# A nanobody against a BRCT domain-containing protein

The target is a BRCT domain-containing protein from Bacilli, possibly a single domain of it.

Target sequence: MKDLSQQPIIFTGKLNSLTRLQAQQLAAMLGAFPQTNMNQKIKYVIAGQIEQSMFEILTTKKIKYAETHSVEILNESEFLKWCIWRLQQKNSF

Starting nanobody: QVQLQESGGGLVQPGGSLRLSCAASGLTVSIRLMSWYRQAPGKERELVATTLSVGGVTQYADSVKGRFTISRDNAKNTVSLQMNSLKPEDTAVYYCNLAFILRGRLLEYWGQGTQVTVSS

Modelled complex:
């Protein structure tokens, strides 16, 4: 599991059960640095579904950039697993 | 003050089913982690199932995968655990747990527990 704490991240594509705002707020609350624009500091792209619409081009560009610039790509499930893990840090037995 | 109330425990035969419910009151945040833990006599408390109030990701202990299902109703601030194909090994006190961030602090709340006993 990738630890997103204190990492600049960006969302792209459609998330199944979160709005973009909810996802960004959740990431920030848990200590990640969500960004709105792709830039050289970004370490992780959180990729949702590629919609069959005019947004497909923008999503594909972010994914293509990540693949060619050593930026790691995570899906929504991987992001949410980090969220759960982060909230569990104080639930040790 | 957030309070959690579990219900649905009881005595059931092996192979039976129970549904636990946990109702939260006093909750002021929308993003929270909702979990079920259990503790059998002489054992450490263990995580059984967990979910966020947003998204579709759930996690289960390996020992309950395929038999237990966690679900939530955000409008009623409830989380439920459907327990099917129960085994004697599932006998434990089951606890509801709620965790969230408020003003930069992680807050955690526990219910009082509900007993589940699986015995022939």
């Amino acid at each position: 599991m990738k630890d997103l704490s204190q990492q600049p991240i960006i969302f792209t594509g459609k998330l199944n059960s979160l709005t973009r705002l909810q996802a960004q707020q959740l990431a920030a609350m848990l200590g990640a640095f969500p960004q709105t624009n792709m830039n050289q500091k970004i370490k992780y792209v959180i990729a949702g579904q590629i919609e069959q619409s005019m947004f497909e081009i923008l999503t594909t560009k972010k994914i293509k950039y990540a693949e060619t610039h050593s930026v790691e790509i995570l899906n929504e499930s991987e992001f949410l697993k980090w969220c759960i893990w982060r909230l569990q840090q104080k639930n040790s037995f | 003050q957030v309070q959690l109330q579990e219900s649905g425990g009881g005595l059931v035969q092996p192979g039976g089913s129970l549904r636990l419910s946990c109702a939260a009151s006093g909750l002021t945040v929308s993003i929270r982690l909702m979990s079920w833990y259990r503790q059998a006599p002489g054992k450490e408390r263990e995580l059984v199932a967990t979910t966020l109030s947003v998204g579709g990701v759930t996690q289960y202990a390996d020992s309950v995968k395929g038999r237990f299902t966690i679900s939530r109703d955000n409008a009623k601030n409830t989380v439920s655990l459907q327990m099917n194909s129960l085994k004697p090994e599932d006998t434990a006190v089951y606890y509801c747990n709620l965790a969230f961030i408020l003003r930069g602090r992680l807050l955690e709340y526990w219910g009082q527990g509900t007993q589940v006993t699986v015995s022939s």

Residues are numbered sequentially along each chain, without an antibody numbering scheme. All structures and effects on binding are computed, so they are plausible estimates rather than measurements.

The starting design lays its three binding loops across a largely helical, hydrophobic surface. In CDR1, I31 rests on target L26, and L33 on target I84, L87 and Q88. In CDR2, L52 meets target I84, V54 meets target L18, and V57 lies against target S77, L80, K81 and I84. In CDR3, I101 covers target M29, L30 and L87, while L106 reaches target K90.

This design is the first running best. Every substitution is in the binder, and each variant is built on the running best and compared with it.

## T to E at position 50, G to D at 55, V to Q at 57

Introducing E50, D55 and Q57 into CDR2 is predicted to weaken binding, and no reliable pose emerges. T50 only grazes target I84 and Q88, and G55 target S17 and L80, whereas V57 is well packed. Two acids and an amide may be costly to shield from water beside this hydrophobic helix. The starting design stays.

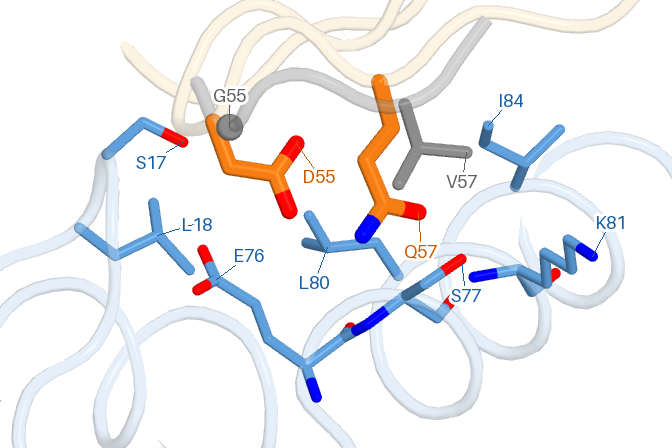
V to Q at 57 and G to D at 55, laid onto the earlier pose near target S17, L80 and I84, with old side chains gray, new ones orange and target residues blue. Here and below, any dashes link polar atoms that lie close in one sampled model; the discussion ignores those that don't recur across predictions.

## L to Q at position 33, I to N at 101

With Q33 and N101, the modelled interaction gets much weaker, and the binder's placement becomes uncertain. The original side chains both touch target L87, with L33 also covering target I84 and I101 target M29 and L30. Amides probably substitute poorly because these hydrocarbon-rich surfaces offer little to replace their hydrogen bonds to water. Neither is kept.

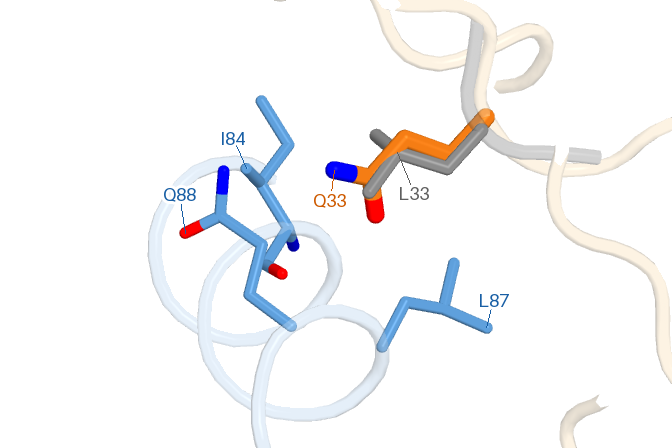
L to Q at 33, laid onto the earlier pose beside target I84, L87 and Q88.

## T to H at position 50, L to F at 52, L to A at 106

The combination of H50, F52 and A106 is predicted to weaken binding and yields no dependable pose. Positions 50 and 52 both face target I84, where two rings could crowd each other, and alanine shortens the side chain that reached target K90. The starting design remains the running best.

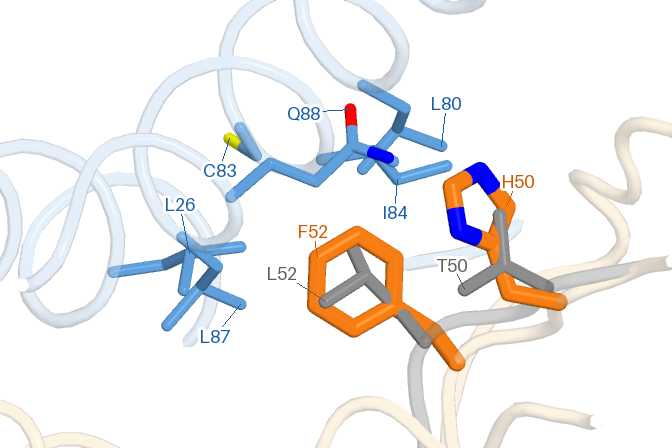
L to F at 52 and T to H at 50, with target L80, I84, L87 and Q88.

## V to I at position 54, I to M at 101, L to V at 106

Together, I54, M101 and V106 are predicted to strengthen binding greatly. I54 keeps valine's contact with target L18 and adds Q22 and L26. M101 retains target L30, trading M29 and L87 for R86. V106 leaves target K90 for L87, and its backbone forms a hydrogen bond to target N91.

Binder L52 loosens against target I84, and binder V57 loses target S77. The gain may come from a closer fit that preserves hydrophobic character, though no single substitution can be credited. All three carry forward.

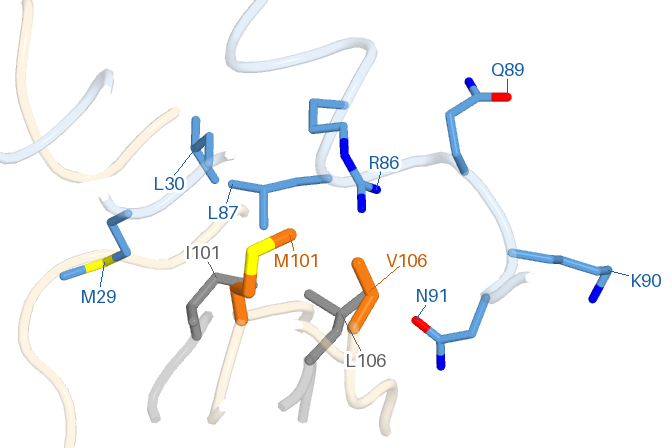
I to M at 101 and L to V at 106, among target L30, R86, L87, K90 and N91.

## V to Y at position 57, G to Q at 104

Y57 and Q104 leave predicted binding about the same. Tyrosine keeps target I84 but loses L80, and Q104 only brushes target Q6, R86 and N91. The hydrogen bond to target S17 passes from the backbone of binder G55 to that of G56. Binder I31 and L52 gain packing while binder Q59 loses it, so the changes may cancel. The running best is unchanged.

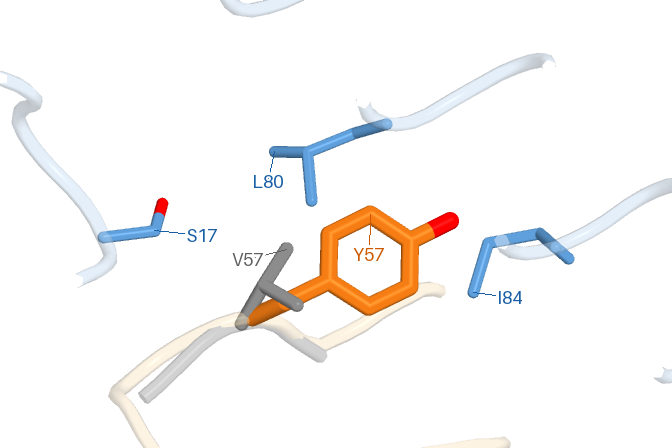
V to Y at 57 near target S17, L80 and I84, with the old binder laid onto the new pose.

## L to I at position 52, G to F at 55, V to I at 57

The modelled interaction gets much weaker with I52, F55 and I57. I52 settles on target I84, while I57 keeps target L80 but exchanges I84 for L18. F55 covers target L18, Q22 and L26 and loses glycine's backbone hydrogen bond to target S17. Meanwhile, binder I31 loses target L26 and binder I54 loses target L18, suggesting that the ring displaces its neighbors. The variant is dropped.

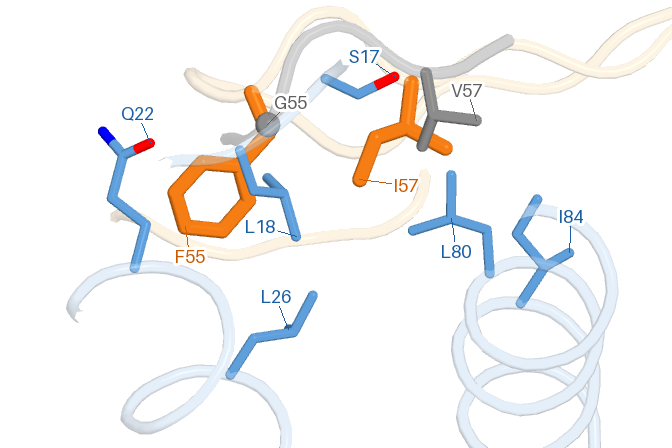
G to F at 55 and V to I at 57 near target S17, L18, L26 and L80, with the old binder laid onto the new pose.

## I to R at position 31, L to M at 33, F to R at 100

R31, M33 and R100 are predicted to weaken binding sharply, leaving no credible pose. One arginine replaces a residue resting on target L26 and M29, and the other a ring grazing target L87. Charge probably suits these surfaces poorly. M33 is chemically conservative, but its own effect is hidden. None is retained.

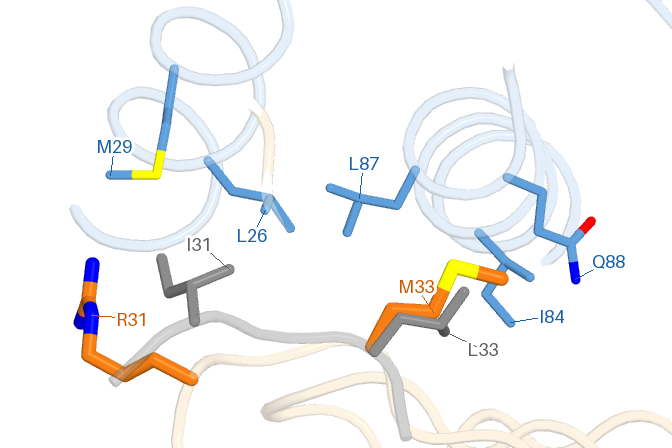
L to M at 33 and I to R at 31, laid onto the earlier pose by target L26, M29, I84 and L87.

## I to F at position 31, M to V at 101

Pairing F31 with V101 makes the modelled interaction weaker. The ring extends isoleucine's contacts with target L26 and M29 to L30 and L87, while V101 abandons target L30 and R86 for M29 and F93. Binder L52 gains packing and binder G104 bonds to the backbone of target F93, but binder V106 loses its hydrogen bond to target N91. The added contacts apparently do not repay the rearrangement of CDR3, and the running best stands.

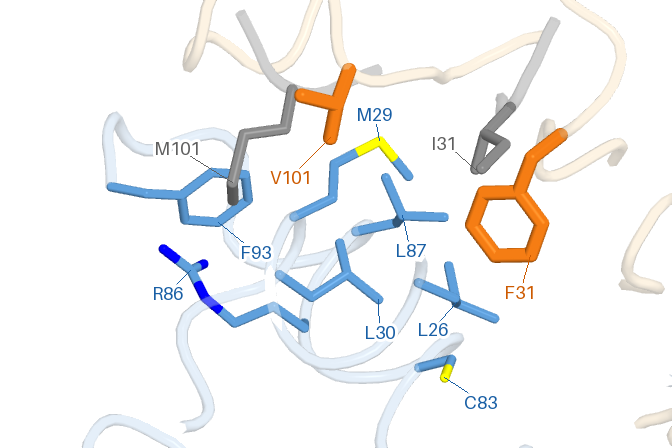
I to F at 31 and M to V at 101, with target L26, M29, L30, R86 and F93.

## V to I at position 57, A to K at 99

I57 with K99 is predicted to strengthen binding. Isoleucine holds target L80 and I84 and also reaches K81, plausibly because its extra carbon fills space along the helix. K99 skims target L87 and Q88, little more than alanine did, so its contribution is unclear. The earlier variant containing I57 had different companions, which may explain the contrast. Both substitutions join the running best.

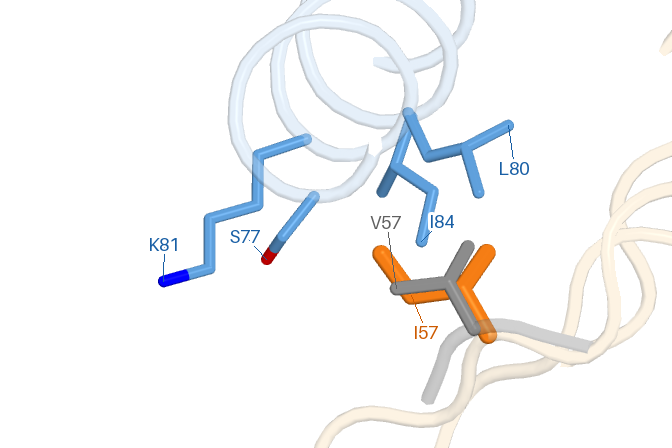
V to I at 57 against target S77, L80, K81 and I84.

## I to T at position 57, R to D at 105

With T57 and D105, the modelled interaction gets far weaker. The smaller, more polar threonine keeps target L80 and I84 but loses K81. R105 lay against target N91, whereas the short, oppositely charged D105 makes no lasting contact, and binder V106 comes off target L87. Both loops seem to loosen, and the variant is discarded.

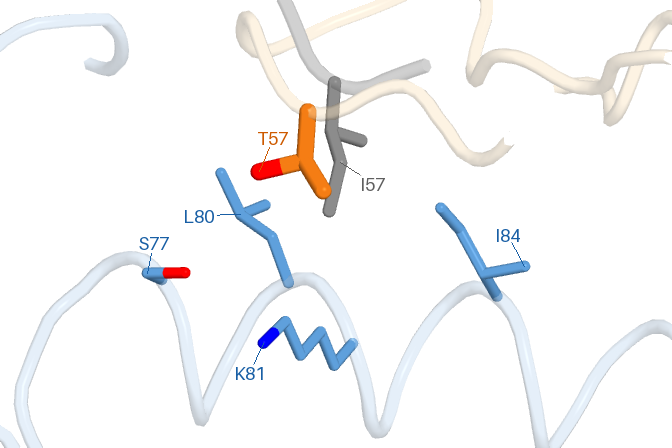
I to T at 57 beside target L80, K81 and I84.

## I to Y at position 31, L to Q at 107

The modelled interaction gets stronger with Y31 and Q107. Tyrosine preserves the packing on target L26 and M29, and both leans on and hydrogen-bonds to target Q25. A ring with a polar tip seems well matched to a hydrophobic patch with a polar rim. Binder R105 also gains a hydrogen bond to the backbone of target S92. Position 107 makes no steady contact before or after, though an indirect effect is possible. Both carry forward.

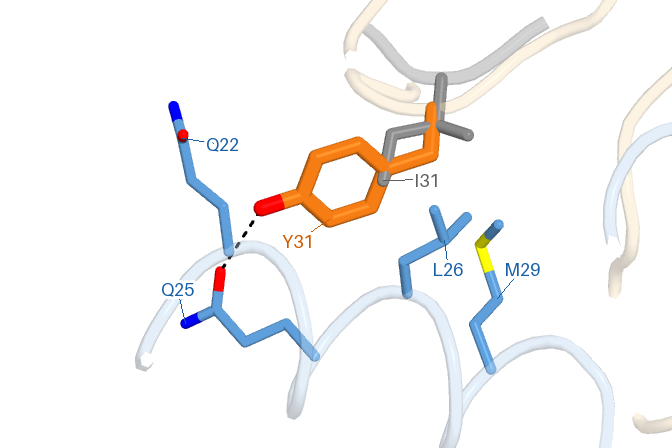
I to Y at 31 with target Q22, Q25, L26 and M29.

## I to K at position 57, K to Y at 99

K57 and Y99 are predicted to weaken binding greatly, and no convincing pose is found. Lysine would bring positive charge close to target K81 and hydrophobic L80 and I84. Tyrosine adds bulk where K99 only skimmed target L87 and Q88. Either could be responsible, and neither is kept.

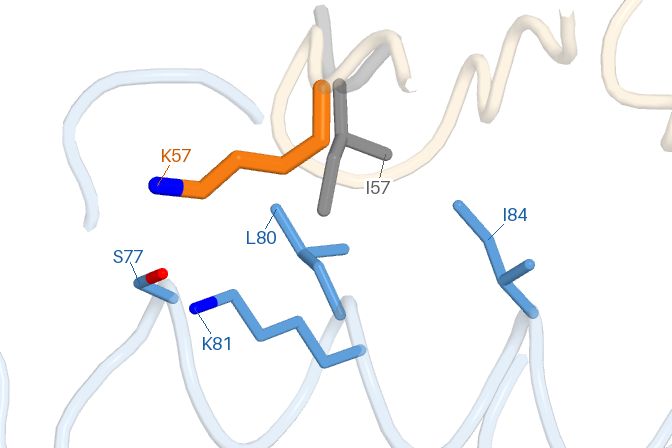
I to K at 57, laid onto the earlier pose by target L80, K81 and I84.

## I to Q at position 57, V to T at 106

Q57 and T106 make the modelled interaction much weaker, with no settled pose. Glutamine again places an amide where target L80 and I84 seem to prefer nonpolar contact. Threonine could in principle keep valine's backbone hydrogen bond to target N91, but it makes that position more polar too. The running best holds.

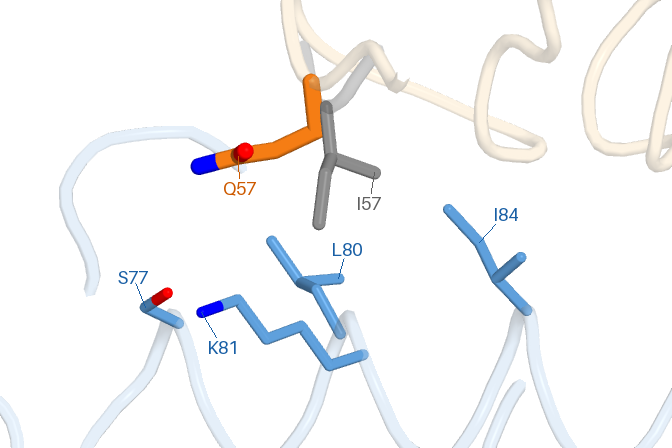
I to Q at 57, laid onto the earlier pose near target L80, K81 and I84.

## Y to S at position 31, R to S at 105

Serines at 31 and 105 are predicted to weaken binding severely and leave the pose unresolved. Y31 spanned target Q25, L26 and M29, and R105 reached target N91 and S92. Serine can hydrogen-bond, but is probably too short to do either job. Both original residues stay.

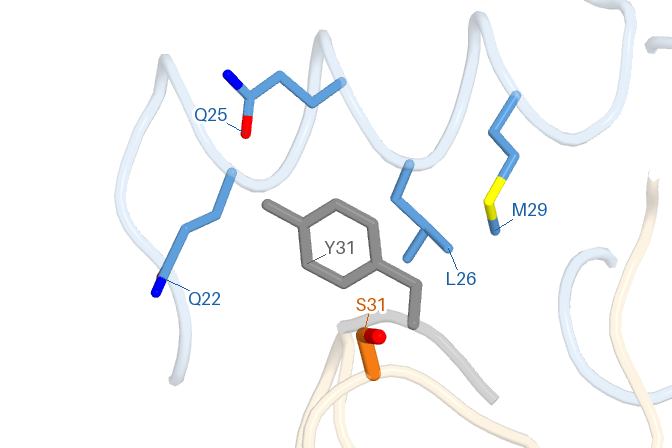
Y to S at 31, laid onto the earlier pose with target Q25, L26 and M29.

## T to Y at position 50, K to S at 99

Given Y50 and S99, the modelled interaction gets far weaker and lacks a trustworthy pose. T50 only grazes target I84 and Q88, and K99 target L87 and Q88, so lost contacts explain little. As with the other larger residues tried at 50, there may be too little room. The variant is set aside.

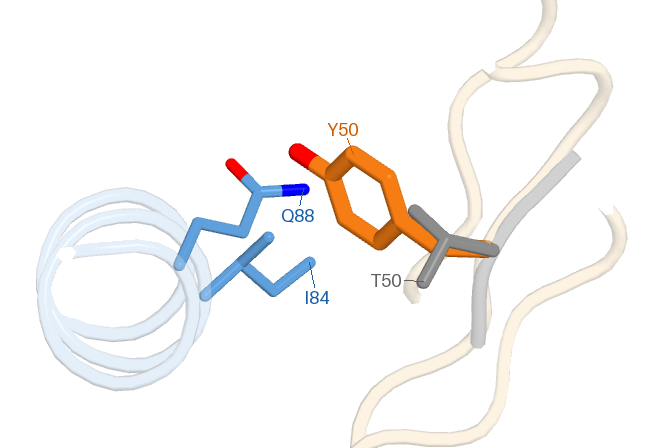
T to Y at 50, laid onto the earlier pose beside target I84 and Q88.

## Y to W at position 31, G to E at 55

W31 with E55 is predicted to weaken binding substantially. Tryptophan keeps target L26 and M29 and reaches L18 and Q22, but gives up Q25 and its hydrogen bond. E55 merely brushes target S17, without glycine's backbone bond. Binder I57 also loses target K81, and binder R105 its bond to target S92. Broader ring contact apparently cannot offset these losses, so the running best remains.

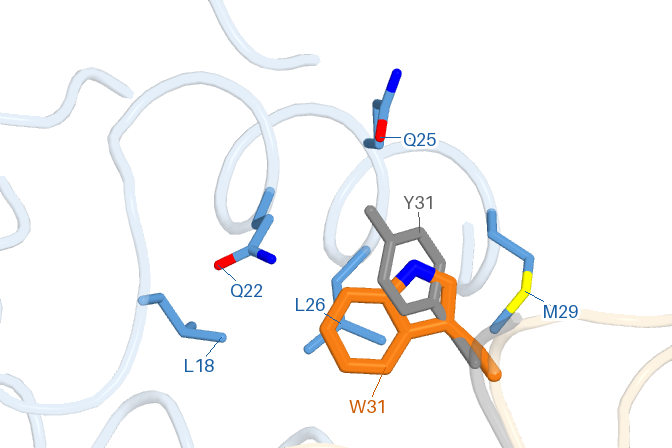
Y to W at 31 among target L18, Q22, Q25, L26 and M29.

## L to D at position 33, G to Y at 55

The modelled interaction gets much weaker with D33 and Y55, and no reliable pose remains. Aspartate would press a charge against target I84 and L87, where leucine packed. Tyrosine may distort the turn that bonds to target S17. Neither goes forward.

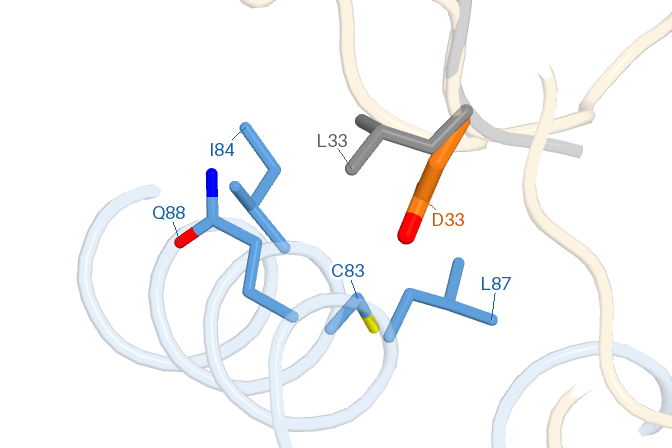
L to D at 33, laid onto the earlier pose by target I84, L87 and Q88.

## L to R at position 52, G to P at 55

R52 and P55 are predicted to weaken binding greatly, leaving the placement uncertain. L52 lightly touches target L26, L80, C83, I84 and L87, an unpromising environment for a long, charged side chain. Proline restricts the backbone and lacks an amide hydrogen, which could disrupt the turn at target S17. Both are dropped.

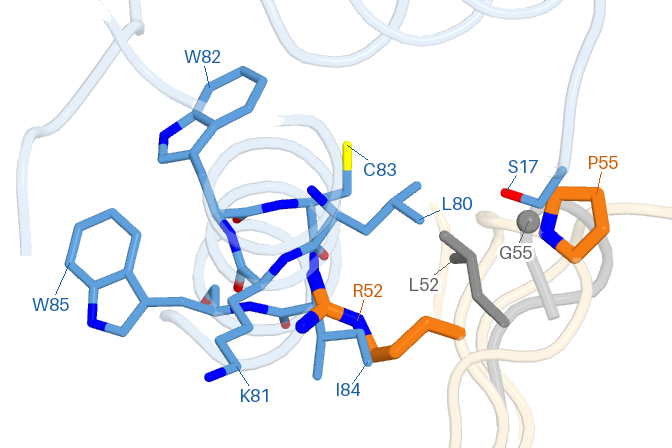
L to R at 52 and G to P at 55, laid onto the earlier pose near target S17, L80, C83 and I84.

## Y to R at position 31, F to W at 100

With R31 and W100, the modelled interaction gets far weaker, and no firm pose appears. Arginine replaces the ring covering target Q25, L26 and M29 with a flexible, charged chain. Tryptophan enlarges a residue that only grazed target L87 and might crowd CDR3. The running best is retained.

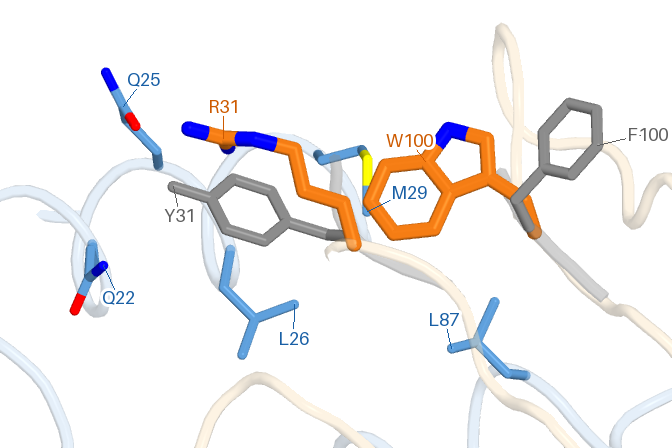
Y to R at 31 and F to W at 100, laid onto the earlier pose with target Q25, L26, M29 and L87.

## The final design

The best design overall carries Y31, I54, I57, K99, M101, V106 and Q107. It is predicted to bind far more strongly than the starting design, with a confidently modelled interface.

Final sequence: QVQLQESGGGLVQPGGSLRLSCAASGLTVSYRLMSWYRQAPGKERELVATTLSIGGITQYADSVKGRFTISRDNAKNTVSLQMNSLKPEDTAVYYCNLKFMLRGRVQEYWGQGTQVTVSS

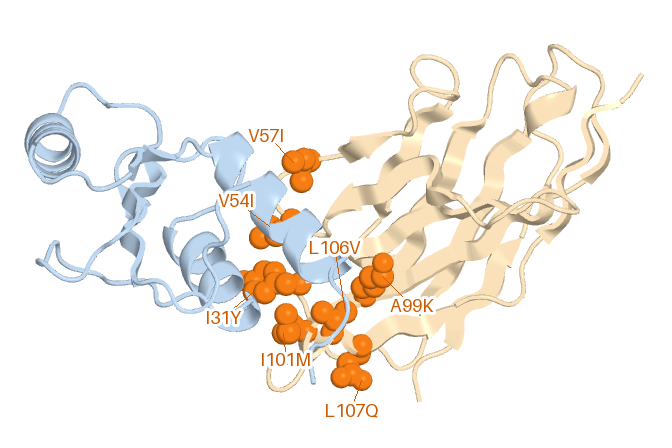
The final complex, with the target pale blue, the binder pale orange and side chains that differ from the start as orange spheres.

## What this target wants from a binder

The predictions favor a core of medium-sized hydrophobic side chains. Binder L33 covers target I84, L87 and Q88; I54 covers target L18 and Q22; I57 covers target L80, K81 and I84; and M101 covers target M29, L30 and R86. Binder Q59 adds packing on target I84.

Around this core they favor well-placed hydrogen bonds. Tyrosine at binder position 31 bonds to target Q25 while covering L26 and M29. The backbones of binder G55 and V106 bond to target S17 and N91, and the long binder R105 reaches the backbone of target S92.

Because substitutions came in groups, the cautions for single positions are inferences. The predictions discourage charged or small polar residues at binder positions 31, 33, 57 and 101, bulkier ones at 50 and 52, shortening R105, and replacing G55. They favor modest hydrophobic adjustments that preserve the surrounding hydrogen bonds over large side chains that gain contacts by displacing their neighbors.